Single and paired edits to a helical minibinder against an Actinomycetota cupin domain-containing protein

The binder covered a largely hydrophobic patch on its target, a cupin domain-containing protein from Actinomycetota. The patch consisted of helical surface rich in leucine and valine, bordered by a proline-rich turn and charged side chains. The binder was a 66-residue minibinder with three helices. All structures and outcomes here came from computational prediction, and none was measured by experiment.

Target sequence: MAELNQTIANSQTGQRMEFVELRPELLRIDSLNPPTPEREPTHVHPRQESGAEVISGALVFEVDGVERRLAAGESIAIPAGTPHRFWNPGEEDAHSVQFFRPALDIAAFFETYFELVRRGELNRKGELPLLRLAAMVPEFSDEIRPTSPPWPLVRAMTIVLGPVARRRGLEGRLAYRG

Starting binder sequence: MARFRDLSEEQKQKVARLARRVLLKGADDEDGSDEQMSEVLSVLRGLRIGASDDDIEAFSDYVRSQ

Predicted starting complex, target first:
Amino acid sequence: MAELNQTIANSQTGQRMEFVELRPELLRIDSLNPPTPEREPTHVHPRQESGAEVISGALVFEVDGVERRLAAGESIAIPAGTPHRFWNPGEEDAHSVQFFRPALDIAAFFETYFELVRRGELNRKGELPLLRLAAMVPEFSDEIRPTSPPWPLVRAMTIVLGPVARRRGLEGRLAYRG
Amino acid sequence: MARFRDLSEEQKQKVARLARRVLLKGADDEDGSDEQMSEVLSVLRGLRIGASDDDIEAFSDYVRSQ
């Protein structure tokens, strides 16, 4: 379970998060994003407004296909259900405070994802194994969804493979142990 | 191309069995989740079944009901 002032890190990318406000109405994350040549997949938060205020460095957000660069002192708010992604294309770390309103269980999603990275479960393309994905999706479908493949197909996959994942003891929620 | 909801029960069962086989094979596959999901869509197209969002939703509902 995510806790106030907990720090987690993506051992593959060096991304760090500290949960600096953790209430049902609001999650705030002190976030450090090292430079990365790769962009994360586009996703949505179906029931949450999200965003960032950049403290130092810069981040690029792509929102509904439109890129916007945020420098220090700039901020962005992204409505629920809006496709987006962000990355640090620069040469220095980006420091930001990010938020999710309401919080839901998105902090637990980040814990789970960073723990799976720590366990080495991502393939060379940064993808989870299909069976792990089938365990994870039902746990966080209100918080985060990919925009590709189509959501109804993801849902069908979880119906077929969920029982298999359960029989093999694959959990959809993990505590970060790093 | 036929719509999934308009298929006979026998045809729906055949499509569902084939899709389950693809997904179950992929459960142990190292190729990653996106490739296996695309293969399911290709199965629908190969059977001359529409793969619109509505078709995929009807298929998903059918699988859930079984």

In the starting model, the binder's first helix lay against target Met157, Val160 and Leu161. Its second helix met target Leu130, Pro149 and Leu153, and its third ran along target Pro152, Ala156 and Ile159. Each round edited the reference, meaning the best design up to that point, and was compared with it. All edits were to the binder.

Round 1 tested Ala27Val. For this variant, the interface with the target was predicted to bind no differently. Ala27, in the first helix, rested against target Leu131 and Leu161, and valine touched the same leucines, while binder Phe59 lost contact with target Ala156. The site apparently accommodated a little more hydrophobic bulk without rewarding it. The starting design remained the reference.

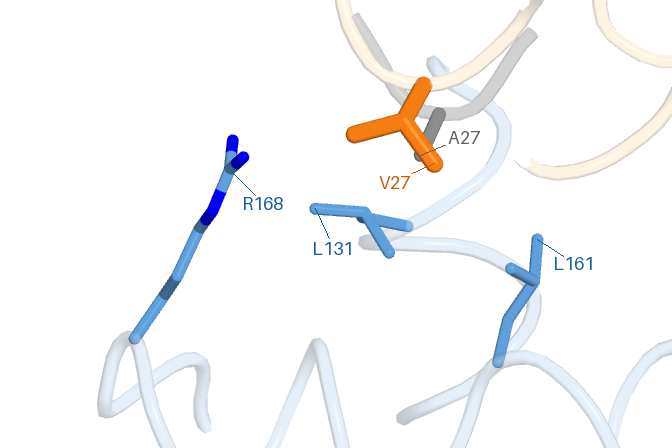
Ala27Val beside target Leu131, Leu161 and Arg168, with the old side chain in gray, the new one in orange and target residues in blue. Only one of the repeated predictions is pictured each time, with dashes for its possible hydrogen bonds; the text counts only contacts that most of the models share.

In round 2, when Ala27Trp was modeled, the complex with the target was destabilized. The variant could not be placed on the target with confidence, so its contacts were unknown. Since alanine and valine both fitted against target Leu131 and Leu161, the indole ring was probably too large for the space. The edit was discarded.

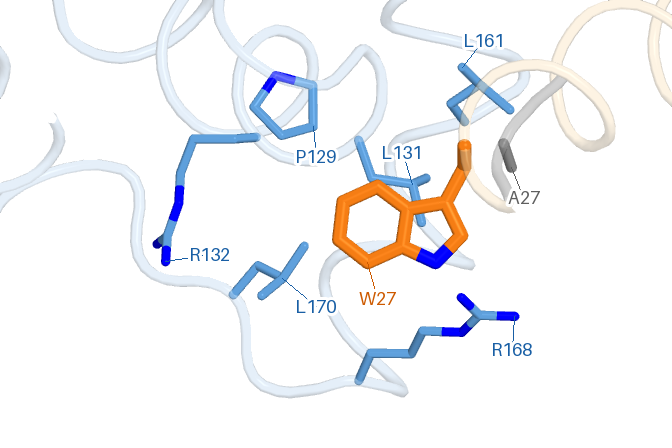
Ala27Trp with target Leu131, Arg132, Leu161 and Arg168.

Round 3 introduced Ser33Leu, and predicted binding to the target dropped. Ser33, early in the second helix, had touched target Leu130. Leucine would ordinarily suit such a nonpolar neighbor, but the variant had no reliable docked arrangement, and the contacts offered no explanation. Serine was retained.

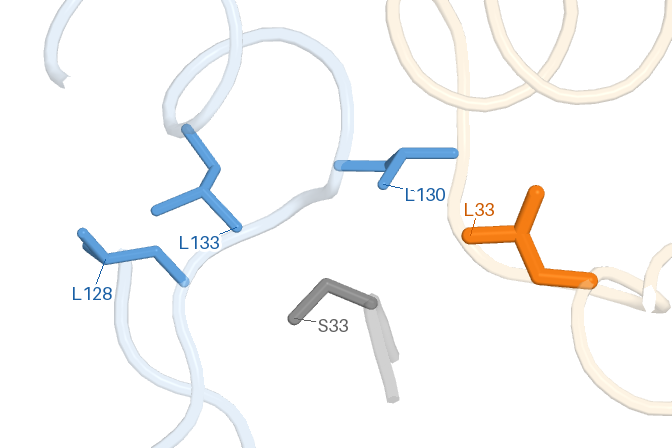
Ser33Leu laid onto the earlier design's pose, near target Leu128, Leu130 and Leu133.

Round 4 made the edit Ser33Asn, for which the interface was predicted to bind about as well as before. Asparagine kept the contact with target Leu130 and also reached Leu133, and binder Asp61 formed a salt bridge with target Arg155. A polar amide may have had little to gain from lying against leucines. The reference was unchanged.

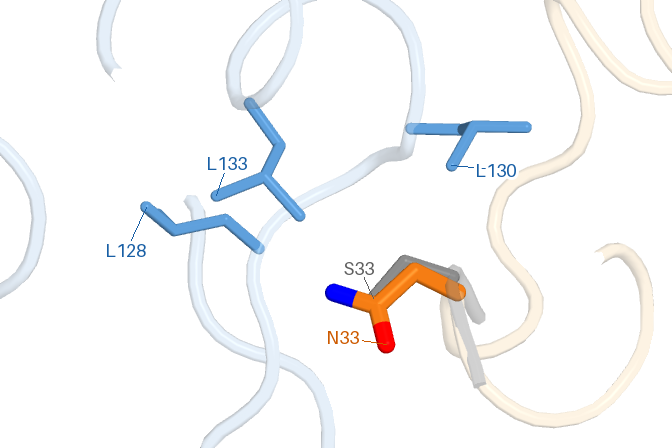
Ser33Asn with target Leu128, Leu130 and Leu133.

Round 5 combined Arg20Lys and Ile56His. When the pair was modeled, the complex was stabilized. In the first helix, Lys20 lay against target Val160 as arginine had, both residues offering a long aliphatic stem. In the third helix, His56 kept the isoleucine's contacts with target Pro152 and Leu153 and added Pro150, plausibly because a flat ring packs well against prolines.

The surrounding interface also shifted. Binder Ser60 gained a hydrogen bond to target Arg155, binder Phe59 met target Leu153, and binder Asp34 settled against target Glu127. Binder Met37 and Val40 drew away from target Val154 and Leu153, respectively. Neither edit was tested alone, so the gain could not be assigned to either. Both were carried forward in the new reference.

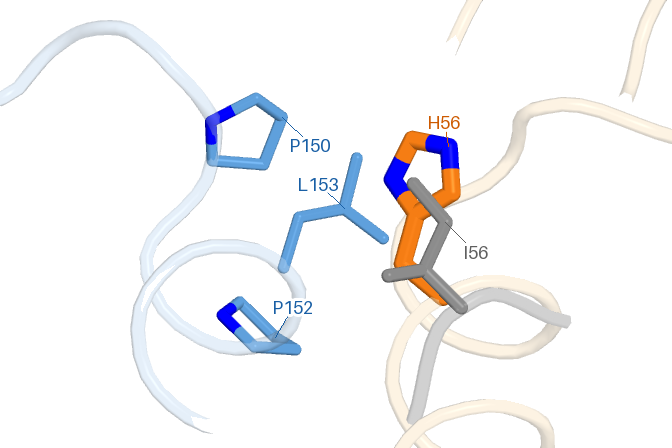
Ile56His with target Pro150, Pro152 and Leu153.

In round 6, with Leu24Glu and Ser60Ala together, predicted binding fell sharply, and no dependable model of the complex was obtained. Leu24, in the first helix, had rested on target Leu161, a poor environment for a carboxylate. Ser60, in the third helix, had hydrogen bonded to target Arg155 and the backbone of Pro152, which alanine's side chain cannot do. Either change could have contributed, and both were dropped.

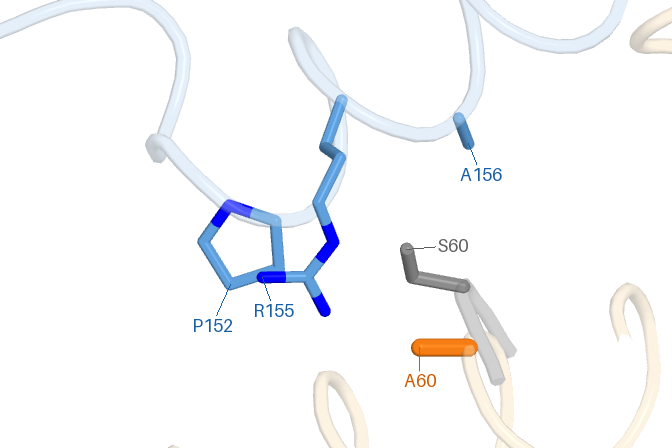
Ser60Ala laid onto the earlier design's pose, near target Pro152, Arg155 and Ala156.

Round 7 tested Met37Leu alone. For this variant, the interface was predicted to bind far worse. Met37 projected from the second helix into the middle of the patch, among target Leu130, Pro149, Leu153 and Met157, whereas the leucine variant found no well-defined position on the target. Both side chains are hydrophobic, which pointed to shape: slender, flexible methionine probably fitted where a branched residue could not. Methionine was kept.

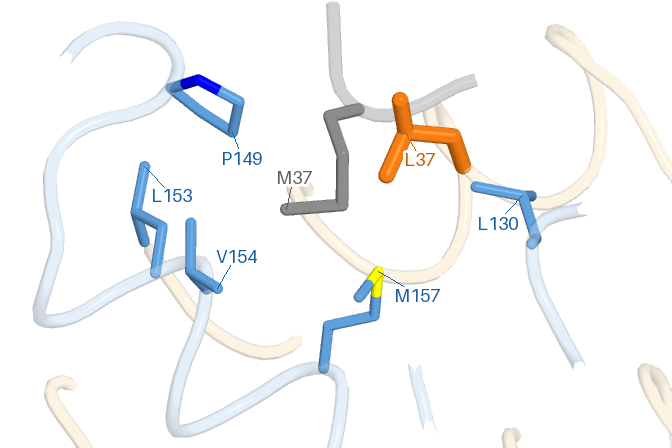
Met37Leu with target Leu130, Pro149, Leu153, Val154 and Met157.

In round 8, when Ser60Leu was modeled, the complex was essentially unaffected. Leucine gave up the serine's hydrogen bonds and instead packed against target Pro152, Arg155 and Ala156. Binder Glu57 and Asp61 also lost their salt bridges to target Arg155. Added nonpolar contact may have offset the polar losses, and the serine's hydrogen bonds were evidently replaceable. The reference kept Ser60.

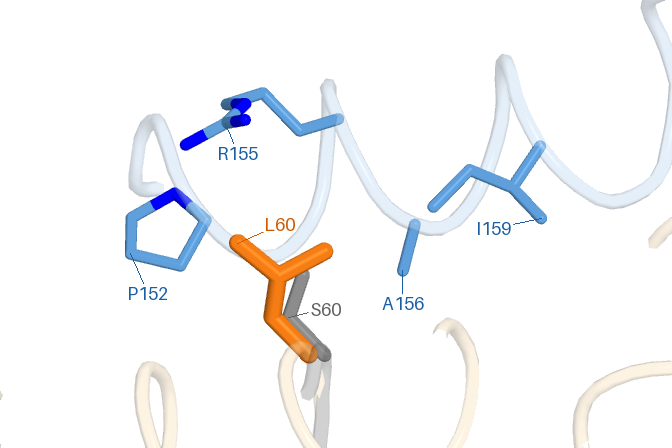
Ser60Leu with target Pro152, Arg155, Ala156 and Ile159.

Round 9 introduced Asp28Asn, and computed binding declined. Asp28, in the loop after the first helix, formed a salt bridge with target Arg168. Asparagine, nearly identical in shape but neutral, made only a hydrogen bond to that arginine. The negative charge itself therefore seemed to matter, and aspartate was retained.

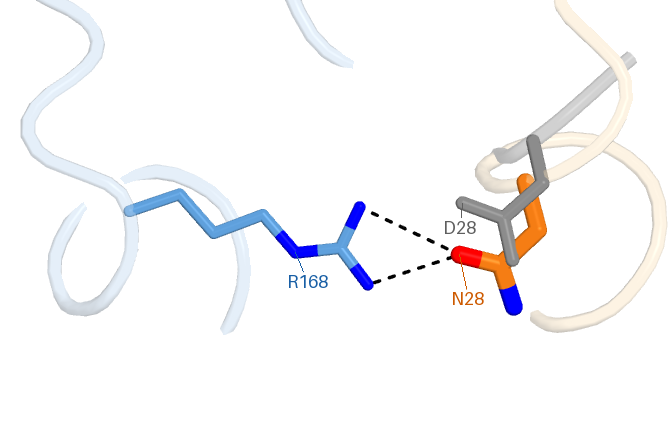
Asp28Asn with target Arg168.

Round 10 returned to Ser33Leu, now in the reference carrying Lys20 and His56. For this variant, the interface was predicted to bind better. Where serine had touched only target Leu130, leucine reached Leu130, Leu133 and Pro149, and binder Glu30 gained a backbone hydrogen bond to target Asn123. Contacts were lost between binder Leu24 and target Leu161, binder Asp34 and target Glu127, and binder Met37 and target Leu130.

The same edit had been unfavorable in round 3, so its effect depended on the rest of the binder. The edits of round 5 may have seated the helices so that leucine could use this hydrophobic surface, although the contacts did not establish that. The variant became the reference.

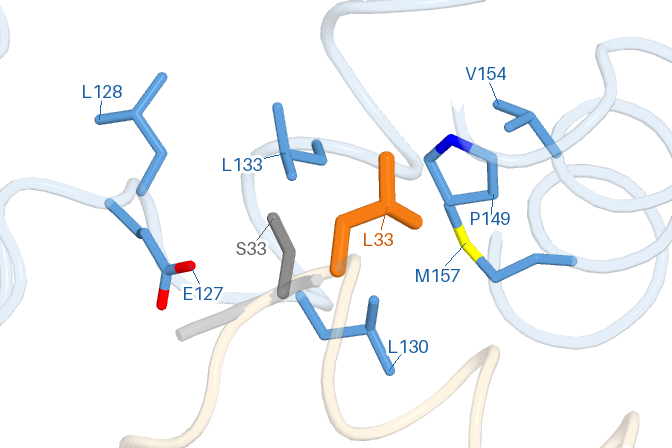
Ser33Leu with target Leu130, Leu133 and Pro149.

In round 11, when Leu23Tyr and Phe59Ile were modeled together, the complex was strongly destabilized and its geometry became uncertain. Leu23, in the first helix, had nestled among target Met157, Val160 and Leu161, while Phe59, in the third, had covered target Leu153. Tyrosine may have crowded a nonpolar site with its ring and hydroxyl, and isoleucine may have lacked the reach of phenylalanine. These effects could not be separated, and neither edit was kept.

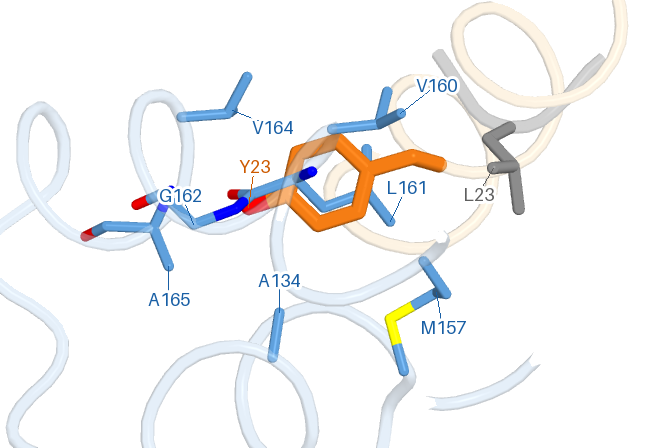
Leu23Tyr laid onto the earlier design's pose, near target Met157, Val160 and Leu161.

Round 12 paired Gly32Tyr with Met37Phe, and predicted binding dropped steeply, leaving no trustworthy placement. Gly32, in the loop before the second helix, had only grazed target Asn123, Glu127 and Leu128; tyrosine would have added bulk there and restricted the backbone. A rigid ring replacing Met37 against target Pro149, Leu153 and Met157 may also have fitted poorly, consistent with round 7. Neither edit could be blamed individually, and the reference stood.

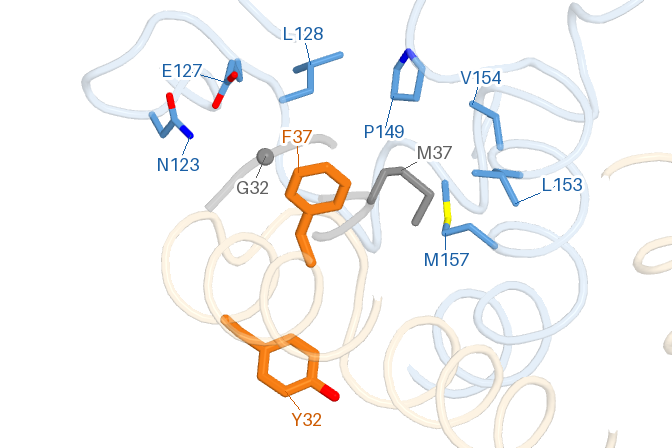
Gly32Tyr and Met37Phe laid onto the earlier design's pose, near target Asn123, Glu127, Pro149, Leu153 and Met157.

Round 13 combined Ser60His and Arg64Ala. For this variant, the interface was predicted to bind far worse, and no reliable complex emerged. Histidine replaced the small hydroxyl that had bonded to target Pro152 and Arg155. Size alone was an unlikely explanation, because leucine had been tolerated there, but a rigid polar ring might have been harder to accommodate. Arg64, near the end of the third helix, had touched target Ile159 while lying close to the similarly charged Arg155, and alanine removed both the bulk and the charge. This round could not distinguish the edits, and the pair was discarded.

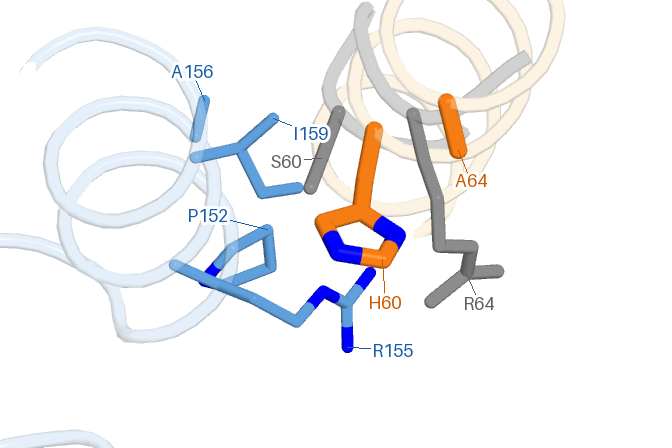
Ser60His and Arg64Ala laid onto the earlier design's pose, near target Pro152, Arg155, Ala156 and Ile159.

In round 14, when Glu35Ile and Val63Ile were modeled, the complex was severely destabilized, and its contacts could not be assigned with confidence. Glu35, in the second helix, had formed a salt bridge with target Lys125, which isoleucine cannot do. Val63, in the third helix, had fitted against target Ala156 and Ile159, where an extra carbon may have been too much. The cause remained unresolved, and neither edit was adopted.

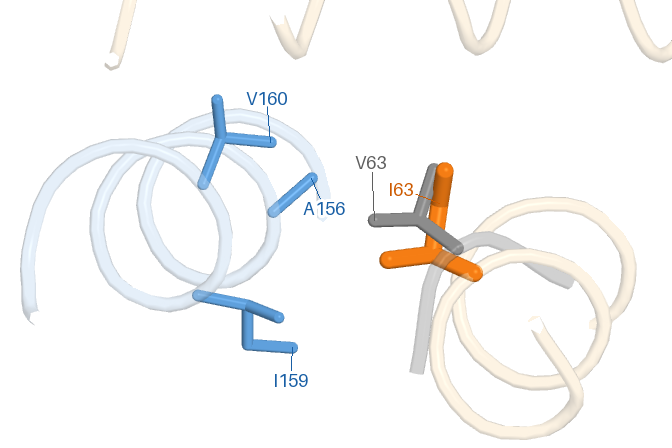
Val63Ile laid onto the earlier design's pose, near target Ala156, Ile159 and Val160.

Round 15 tested Arg64Ala alone, and predicted binding rose. Alanine made only marginal contact with target Ile159, but it removed the positive charge beside target Arg155. Relief of that repulsion probably outweighed the lost packing. The result also implicated Ser60His, alone or in combination, in the loss seen in round 13. This variant became the reference.

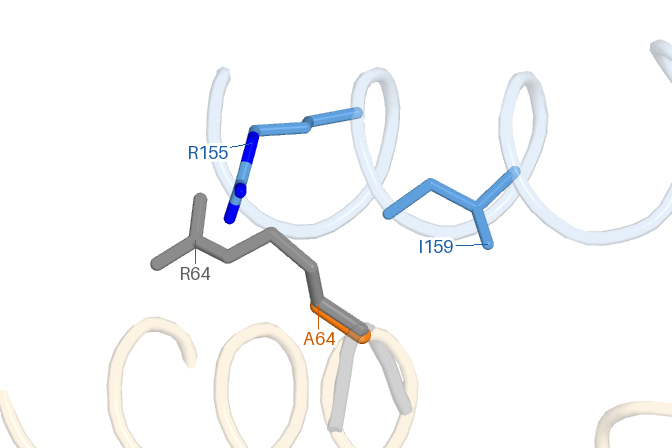
Arg64Ala with target Arg155 and Ile159.

The best design overall carried Arg20Lys, Ser33Leu, Ile56His and Arg64Ala. It was predicted to bind far better than the starting design, and its interface was modeled with confidence.

Final binder sequence: MARFRDLSEEQKQKVARLAKRVLLKGADDEDGLDEQMSEVLSVLRGLRIGASDDDHEAFSDYVASQ

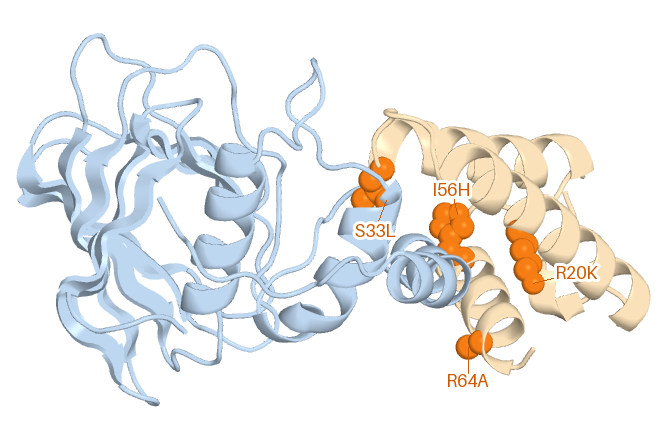
The whole final complex, with the target in pale blue, the binder in pale orange and side chains that differ from the start as orange spheres.

Taken together, the predictions favored closely fitted hydrophobic side chains at the center of this surface. Binder Met37, against target Pro149, Leu153 and Met157, had the clearest requirement, since even leucine was a costly substitute. Binder Leu23 and Leu24 covered target Val160 and Leu161, and binder Phe59 and Val63 covered target Leu153, Ala156 and Ile159, although these positions were varied only in pairs. Binder position 27 suited a small residue such as alanine or valine. Leucine at binder position 33 helped only with Lys20 and His56 present, the histidine lying against the target's prolines.

At the rim, the predictions favored complementary charge: aspartate at binder position 28 for target Arg168 and a small neutral residue at position 64 beside target Arg155. The final model also paired binder Glu30, Glu35 and Asp61 with target Arg124, Lys125 and Arg155, respectively. Binder position 60 accepted serine or leucine. The changes to avoid, on these predictions, were a bulky ring at binder position 27, replacement of Met37, loss of the charge at 28, a positive charge facing target Arg155 and, probably, histidine at 60.